Designing a minibinder against a Desulfobulbus CULT domain-containing protein

The target is a CULT domain-containing protein from Desulfobulbus.

Target sequence: MLPDQRICRVHLPRPGNHRPPAPENNDTPVADENAKALRCTLCNTVITGQEQAVAVQGGHEHAFFNPAGIAFEIRCFRTAPGAIPQGNASDTFTWFSGYHWQIVLCINCHTHLGWRFIGDSIFFGLIASRLQ

Starting minibinder: MEEIRDMLRYTRMTLQLLDAWGGVPNVVDLIGEIIREMLELAEDPEVRRMVEEILREAEREPKSPEEFEEARRSARRIKRRLRRLRRVLERRLQ

Predicted structure:
């Protein structure tokens, strides 16, 4: 399926100026304590929201080991605008049968936040300890 | 000074990716591209030589899933070199 697997393109945006255009809405509430934003623990950039939480293959939260024996606790989300995919997709050692995965990085500080999974649907598996 | 901070960010990124899926072909390719970008940013001759050495090691990393154990050993060697580079870069910020 992948037409050009020989070519890996890395597009690393410059940090610091990577924010979406400011909304031009009339009202700008400063303290929306009911907002359920989930933010990068390193730079506090909004990554996703609690309302995006989904259950995938039995749950919202999963604990997995990679082949090197490193444990990851991940939470699953339908969308994550602050987590940008990098590199090609792969199904090698995938944790979710039927899904390919891509590395996702924080849009602002580039910390590794988890993976975008691509299969029957698309979802983000984000490392729980890197969200706050 | 921004170059040193960018280099530190890329070093942290690369260490995290090596921990996540070191030895998997798409991750090996991504790491190689990041290190090539670090080489383009490196202005100091010592830093540049260290990055060149890391890149040569990364380009030799096995890309086949059948060679995963050897790829894991290669990833550990690359991580050690990146940690040394990080210490050099941190001293440059002081």
């Amino acid at each position: 399926m992948l037409p050009d697997q020989r070519i890996c393109r890395v597009h690393l945006p410059r940090p610091g100026n990577h924010r979406p255009p400011a909304p031009e809405n009339n009202d700008t509430p400063v303290a929306d304590e009911n907002a359920k934003a989930l933010r990068c623990t390193l730079c506090n950039t909004v990554i996703t929201g609690q309302e995006q939480a989904v259950a995938v293959q039995g749950g919202h939260e999963h604990a997995f080991f990679n082949p090197a024996g490193i444990a990851f606790e991940i939470r699953c989300f339908r969308t994550a605008p602050g987590a940008i995919p990098q590199g090609n997709a792969s199904d090698t050692f995938t944790w979710f049968s039927g899904y390919h995965w891509q590395i996702v990085l924080c849009i602002n500080c580039h910390t590794h936040l988890g993976w975008r999974f691509i299969g029957d649907s698309i979802f983000f598996g984000l490392i729980a300890s890197r969200l706050q | 000074m921004e170059e040193i901070r960018d280099m530190l960010r890329y070093t942290r990124m690369t260490l995290q990716l090596l921990d996540a899926w070191g030895g998997v072909p798409n991750v090996v390719d991504l790491i190689g591209e990041i290190i090539r970008e670090m080489l383009e940013l490196a202005e100091d001759p010592e830093v540049r030589r260290m990055v060149e050495e890391i890149l040569r090691e990364a380009e030799r990393e096995p890309k086949s899933p059948e060679e995963f154990e050897e790829a894991r050993r290669s990833a550990r060697r690359i991580k050690r070199r990146l940690r040394r580079l990080r210490r050099v870069l941190e001293r440059r910020l002081q």

All structures and effects on binding described here are computed predictions, and none has been checked by experiment.

Round 1 makes the changes M13Q and Q16N in the binder's first helix, and predicted affinity falls sharply against the starting design, the initial template. There, M13 rests against target L12, L105 and H110, while Q16 hydrogen bonds to target T111 and the H112 backbone. The variant cannot be placed reliably. Glutamine may be too polar beside the leucines, and asparagine may be too short to keep the bonds.

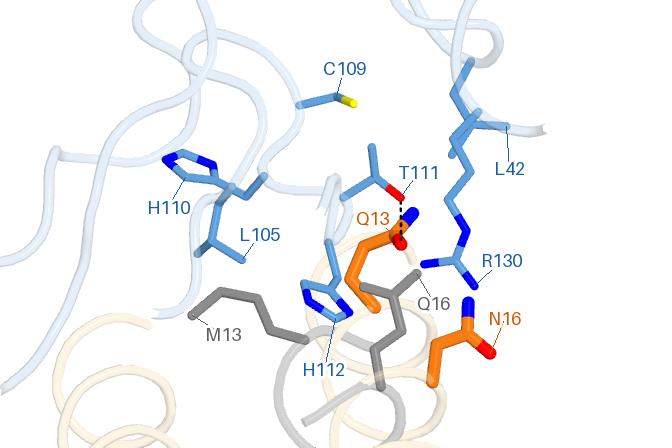
M13Q and Q16N, with old side chains in gray, new ones in orange, and target residues including L105, H110 and H112 in blue. Dashes in these pictures mark polar contacts in a single prediction; the text goes by what most predictions agree on, which may be fewer bonds.

Round 2 combines D6I with E33Y and ranks far worse. In the template, D6 forms a salt bridge with target R14, and E33, on helix 2, touches target V10. Isoleucine cannot keep that charge pair and tyrosine needs more room, but without a dependable model of the complex, neither cause is established.

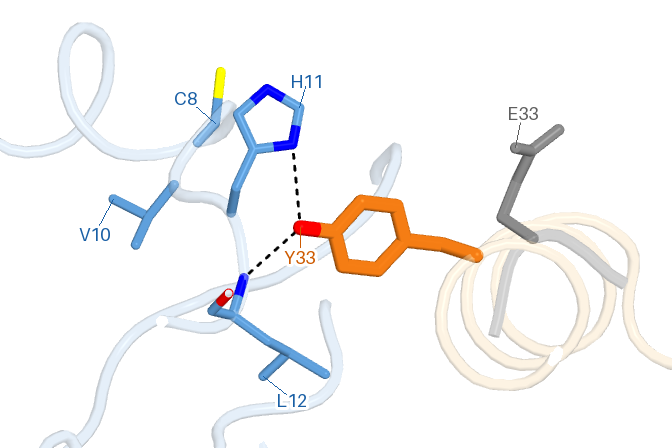
E33Y beside target C8, V10, H11 and L12.

Round 3 tries Y10Q and E33M, which are predicted to impair binding severely. The pair removes an aromatic ring from beside target L12 and a charge from beside target V10. Methionine would ordinarily suit a valine neighbour, but no convincing bound arrangement emerges to show what it does here.

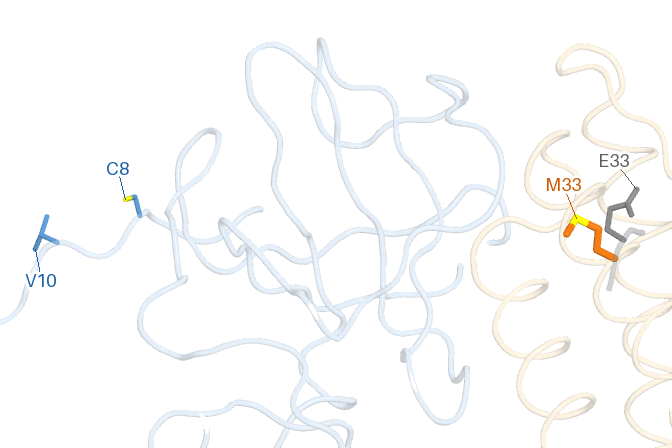
E33M with target C8 and V10.

Round 4 introduces E61I and Q94R, and the design ranks better, becoming the template. Both positions lie outside the binder's helices, and neither has a lasting contact with the target before or after. Elsewhere, binder M13 loses target L105, and binder W21 loses target N66 and W95. The contacts do not explain the gain.

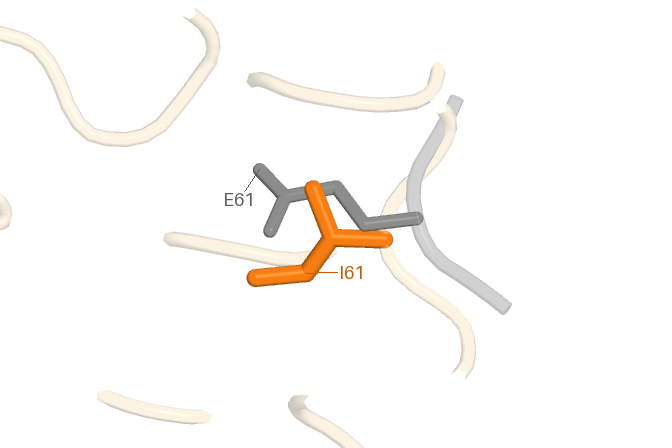
E61I, with no target residue near enough to be drawn.

In round 5, L17P and E33W send predicted affinity down steeply. Binder L17 sits in helix 1 against target I103 and H112. Proline lacks the backbone hydrogen that a helix needs, so it may distort this part of the binding face. The variant's placement is uncertain, and the bulky tryptophan could also contribute.

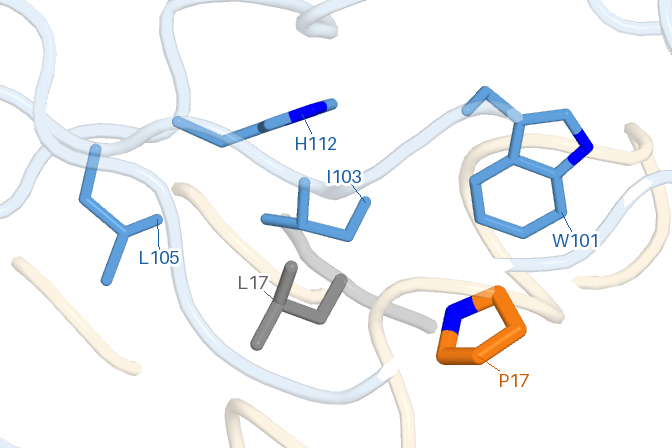
L17P laid onto the template's pose, with target W101, I103, L105 and H112.

Round 6 pairs D6F with M13R, and the modelled interface deteriorates markedly. Binder position 6 has no stable contact in either this template or the variant. R13 keeps methionine's contact with target H110 and adds L105. Binder W21 gains aromatic contacts, but binder R12 loses target L42 and its hydrogen bond to the C109 backbone. A long, charged neighbour may be disturbing R12.

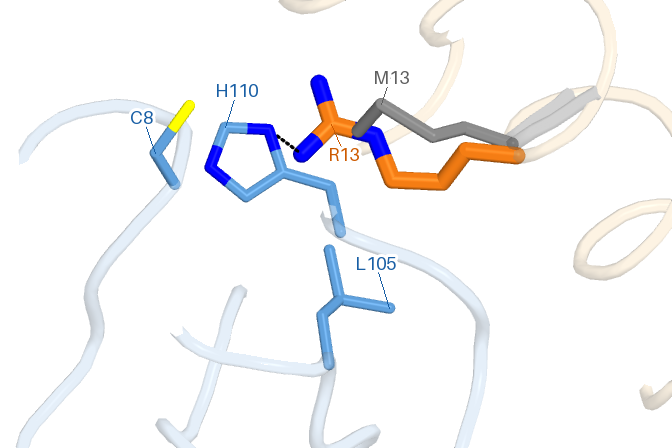
M13R near target C8, L105 and H110.

Round 7, with L17Y and N26T, ranks far lower. In the template, L17 meets target I103 and H112, and N26, on helix 2, hydrogen bonds to the backbone of target N88. The variant has no trustworthy pose. Tyrosine may crowd the leucine's site, and threonine may not reach that backbone.

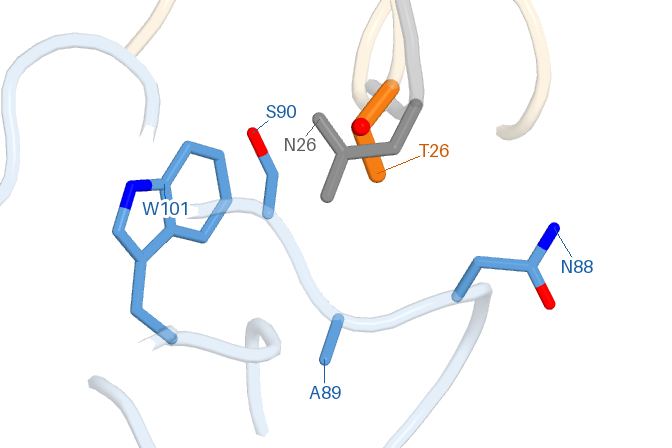
N26T beside target N88, A89, S90 and W101.

Round 8 brings M13V and R72E, and predicted affinity rises, so both join E61I and Q94R in the template. V13 retains target H110 and regains L105. On helix 4, E72 touches target A68, where R72 no longer has a steady partner. Binder Q16 also picks up target R130, and binder W21 adds target W95 and W101. A compact nonpolar residue at 13 may let helix 1 settle better, though either change could account for the gain.

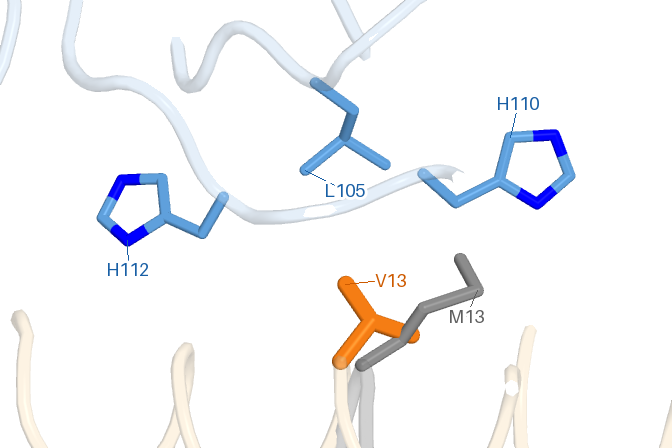
M13V with target L105, H110 and H112.

Round 9 tests R12K and F68A, which are predicted to weaken binding greatly. Binder R12 lies against target L42 and hydrogen bonds to T111 and the C109 backbone, while binder F68, on helix 4, covers target P67 and F93. Neither replacement holds a contact, and binder R9 loses target H110. Lysine keeps the charge, so arginine's branched hydrogen-bonding tip may be what matters, but the missing phenyl ring could equally be responsible.

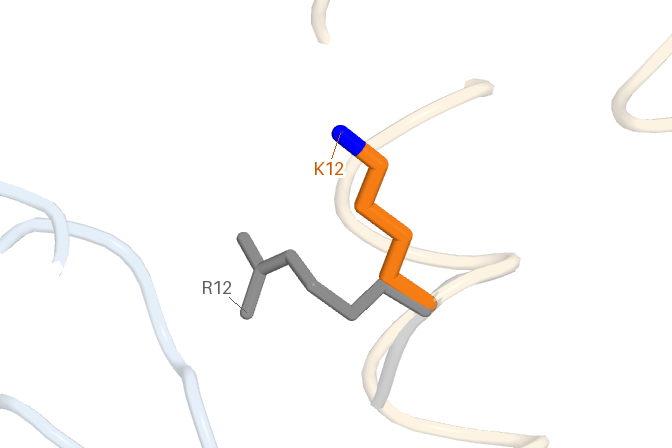
R12K, with the template laid onto the new pose and no target residue close enough to draw.

Round 10 makes R12S and L17Q and ranks much worse. The model finds no reliable way to seat this variant. Serine is probably too short for arginine's bonds to target C109 and T111, and glutamine puts a polar amide where leucine offers target I103 a nonpolar surface.

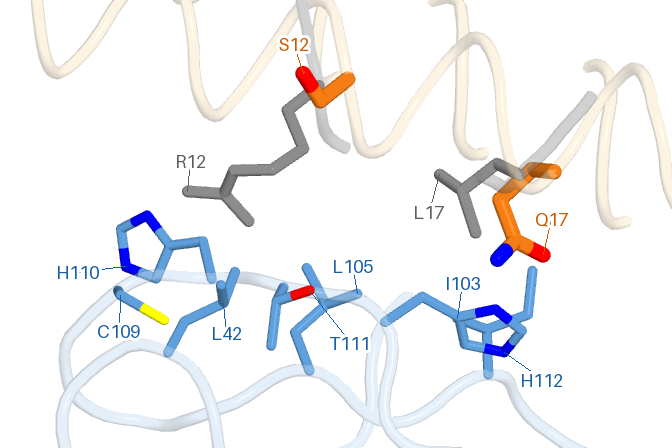
R12S and L17Q among target L42, I103, C109, T111 and H112.

With R12F and L30F in round 11, the modelled interface deteriorates badly. F12 still touches target L42 and T111, but its ring cannot supply arginine's hydrogen bonds. On helix 2, F30 keeps leucine's contacts with target Q86 and I103 and extends to V10 and L105. Binder W21 also loses target P67. The wider packing at 30 may fail to repay these losses, or may itself strain the fit.

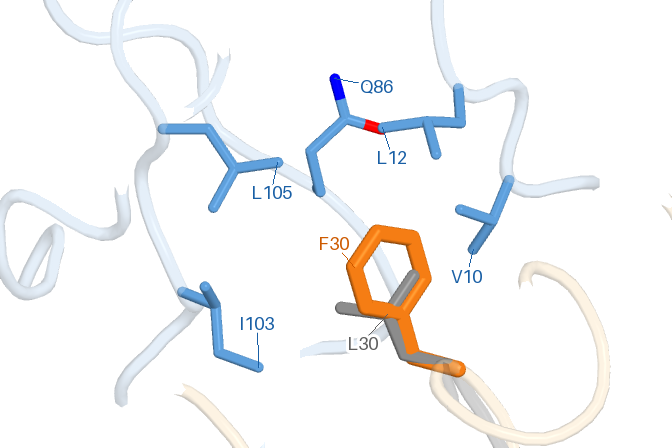
L30F with target V10, Q86, I103 and L105, the template laid onto the new pose.

Round 12 introduces Q16W and L17R, and predicted affinity drops heavily. Tryptophan replaces the amide that bonds to the backbone of target H112, and arginine brings charge to the site beside target I103. Both plausibly suit this face of helix 1 poorly, although the complex is too uncertain to assign new contacts.

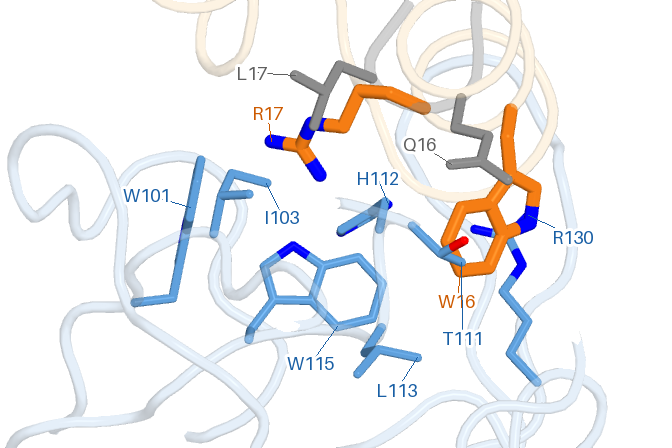
Q16W and L17R laid onto the template's pose, near target I103, H112, W115 and R130.

Round 13 combines L17I and A20R and ranks far lower. Binder A20 lies close enough to target N66 to form a hydrogen bond through its backbone, so there may be little room for arginine. Isoleucine stays nonpolar but alters the shape facing target I103 and H112. No clear binding mode results, and the two effects cannot be separated.

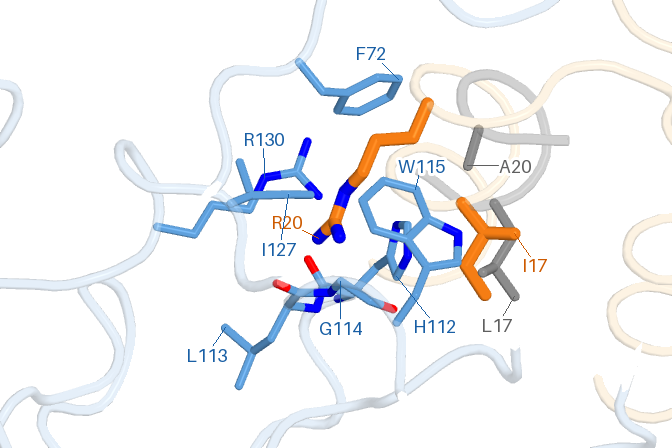
L17I and A20R laid onto the template's pose, near target F72, H112, W115 and R130.

Round 14 tries R9F and L30T, which are predicted to impair binding strongly. On helix 1, F9 keeps target C109 and reaches P15 and H18, but gives up arginine's hydrogen bond to target H110. T30 retains target I103 and loses Q86. Other new contacts form with target L12 and P15, but packing on this stretch apparently does not offset what is lost.

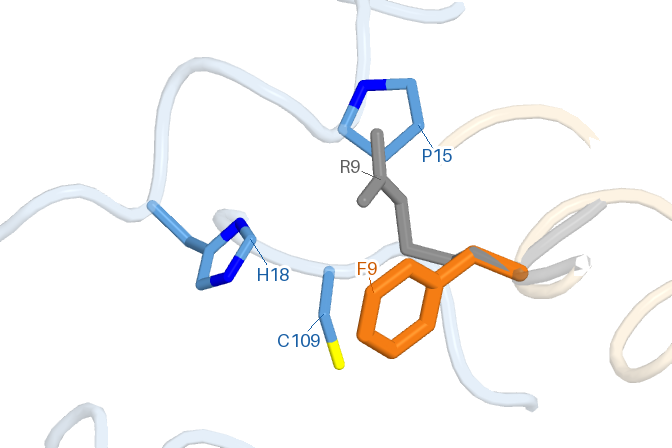
R9F with target P15, H18 and C109, the template laid onto the new pose.

In round 15, V13N and W21I make the design rank worse. Binder W21, in the loop after helix 1, nestles among target P67, F93, W95, W101 and W115, whereas I21 finds no steady partner. N13 hydrogen bonds to the target C109 backbone but lacks valine's contact with L105, and the binder shifts on the target. Isoleucine probably cannot span the aromatic cluster as a broad indole ring does.

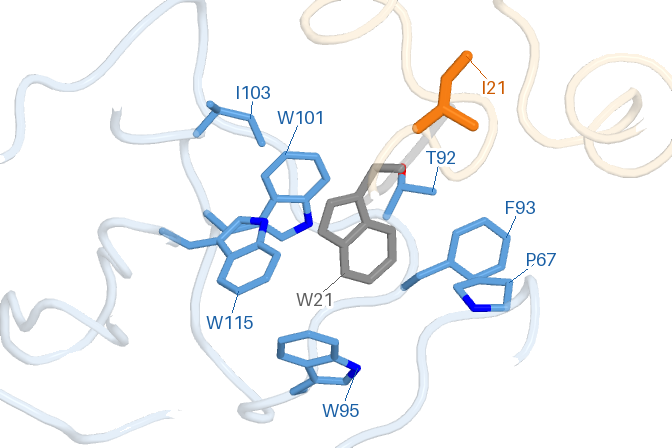
W21I among target P67, F93, W95, W101 and W115.

Round 16 pairs R12I with L30F, and predicted affinity falls a long way. F30 again adds target V10 and L105, while I12 keeps none of arginine's contacts and binder R9 loses its bond to target H110. As in round 11, L30F comes with the loss of R12, so its own effect remains unknown.

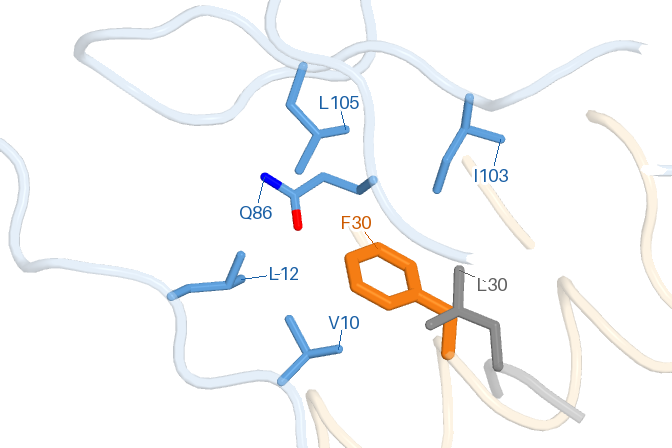
L30F beside target V10, L12, Q86, I103 and L105.

Round 17 makes V24Y and N26E, and the modelled interface worsens substantially. In the binder's loop, Y24 keeps valine's contacts with target T92, F93 and W101 and adds P67. E26 trades the hydrogen bond to the target N88 backbone for one to S90. Binder W21 loses target W95 and W101, which suggests that the larger tyrosine competes with it for space.

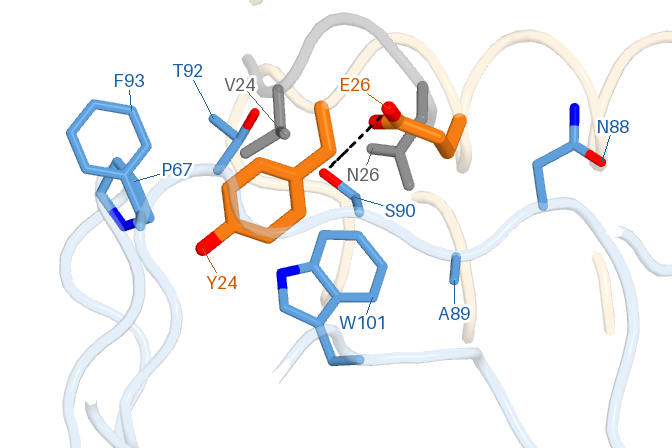
V24Y and N26E with target P67, N88, S90, F93 and W101.

Round 18, with Y10L and W21S, ranks far worse. Binder Y10 only grazes target H110, and L10 instead meets target V10. S21 merely brushes target N66, giving up all of tryptophan's aromatic packing, and binder N26 loses target W101. Together with round 15, this points to the missing indole as the likelier cause.

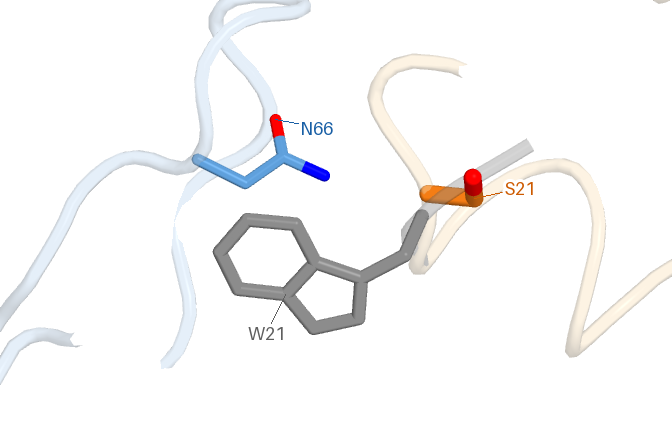
W21S with target N66, the template laid onto the new pose.

Round 19 tests L17Y and V24I, which are predicted to impair binding greatly. I24 touches the same target residues as valine. Y17 keeps target I103 but exchanges H112 for L105. Binder V13 in turn loses target L105, and binder R12 loses target L42 and its bond to the C109 backbone. The larger ring may be displacing its neighbours on helix 1.

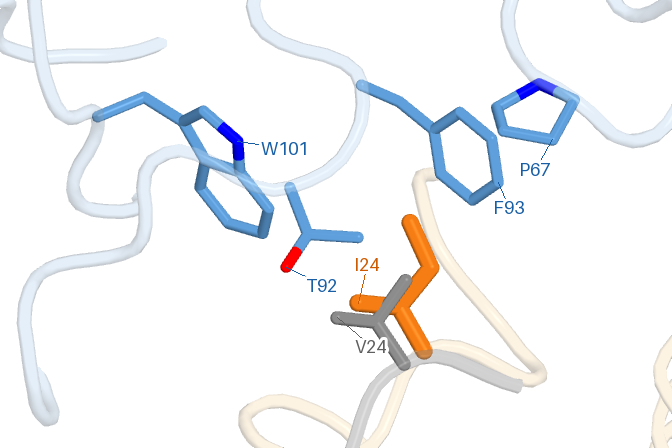
V24I with target P67, T92, F93 and W101, the template laid onto the new pose.

The best design overall is the template from round 8. It carries M13V, E61I, R72E and Q94R, ranks far better than the start, and has a confidently predicted interface.

Final sequence: MEEIRDMLRYTRVTLQLLDAWGGVPNVVDLIGEIIREMLELAEDPEVRRMVEEILREAERIPKSPEEFEEAERSARRIKRRLRRLRRVLERRLR

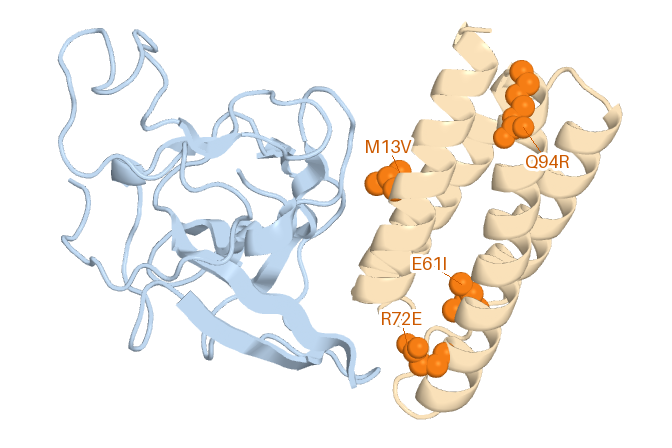
The final complex, with the target pale blue, the binder pale orange and side chains that differ from the start as orange spheres.

The predictions favor a binder whose first helix hydrogen bonds to the target loop from C109 to H112, through arginines at 9 and 12 and glutamine at 16. Beside these they favor modest nonpolar side chains, with valine at 13 against target L105 and leucine at 17 against target I103. Binder D19 and the small A20 bring their backbone to target N66.

The target's aromatic cluster appears to want tryptophan at binder position 21, supported by valines at 24 and 27 and phenylalanine at 68. Binder N26 bonds to the target N88 backbone, binder L30 covers target Q86 and I103, and binder E72 touches target A68.

Because every change comes paired with another, these preferences are inferences. The predictions argue against proline in helix 1, polar or bulky replacements at 13 and 17, large residues at 20 and 24, a smaller residue at 21, and trading the arginines' hydrogen bonds for extra hydrophobic packing.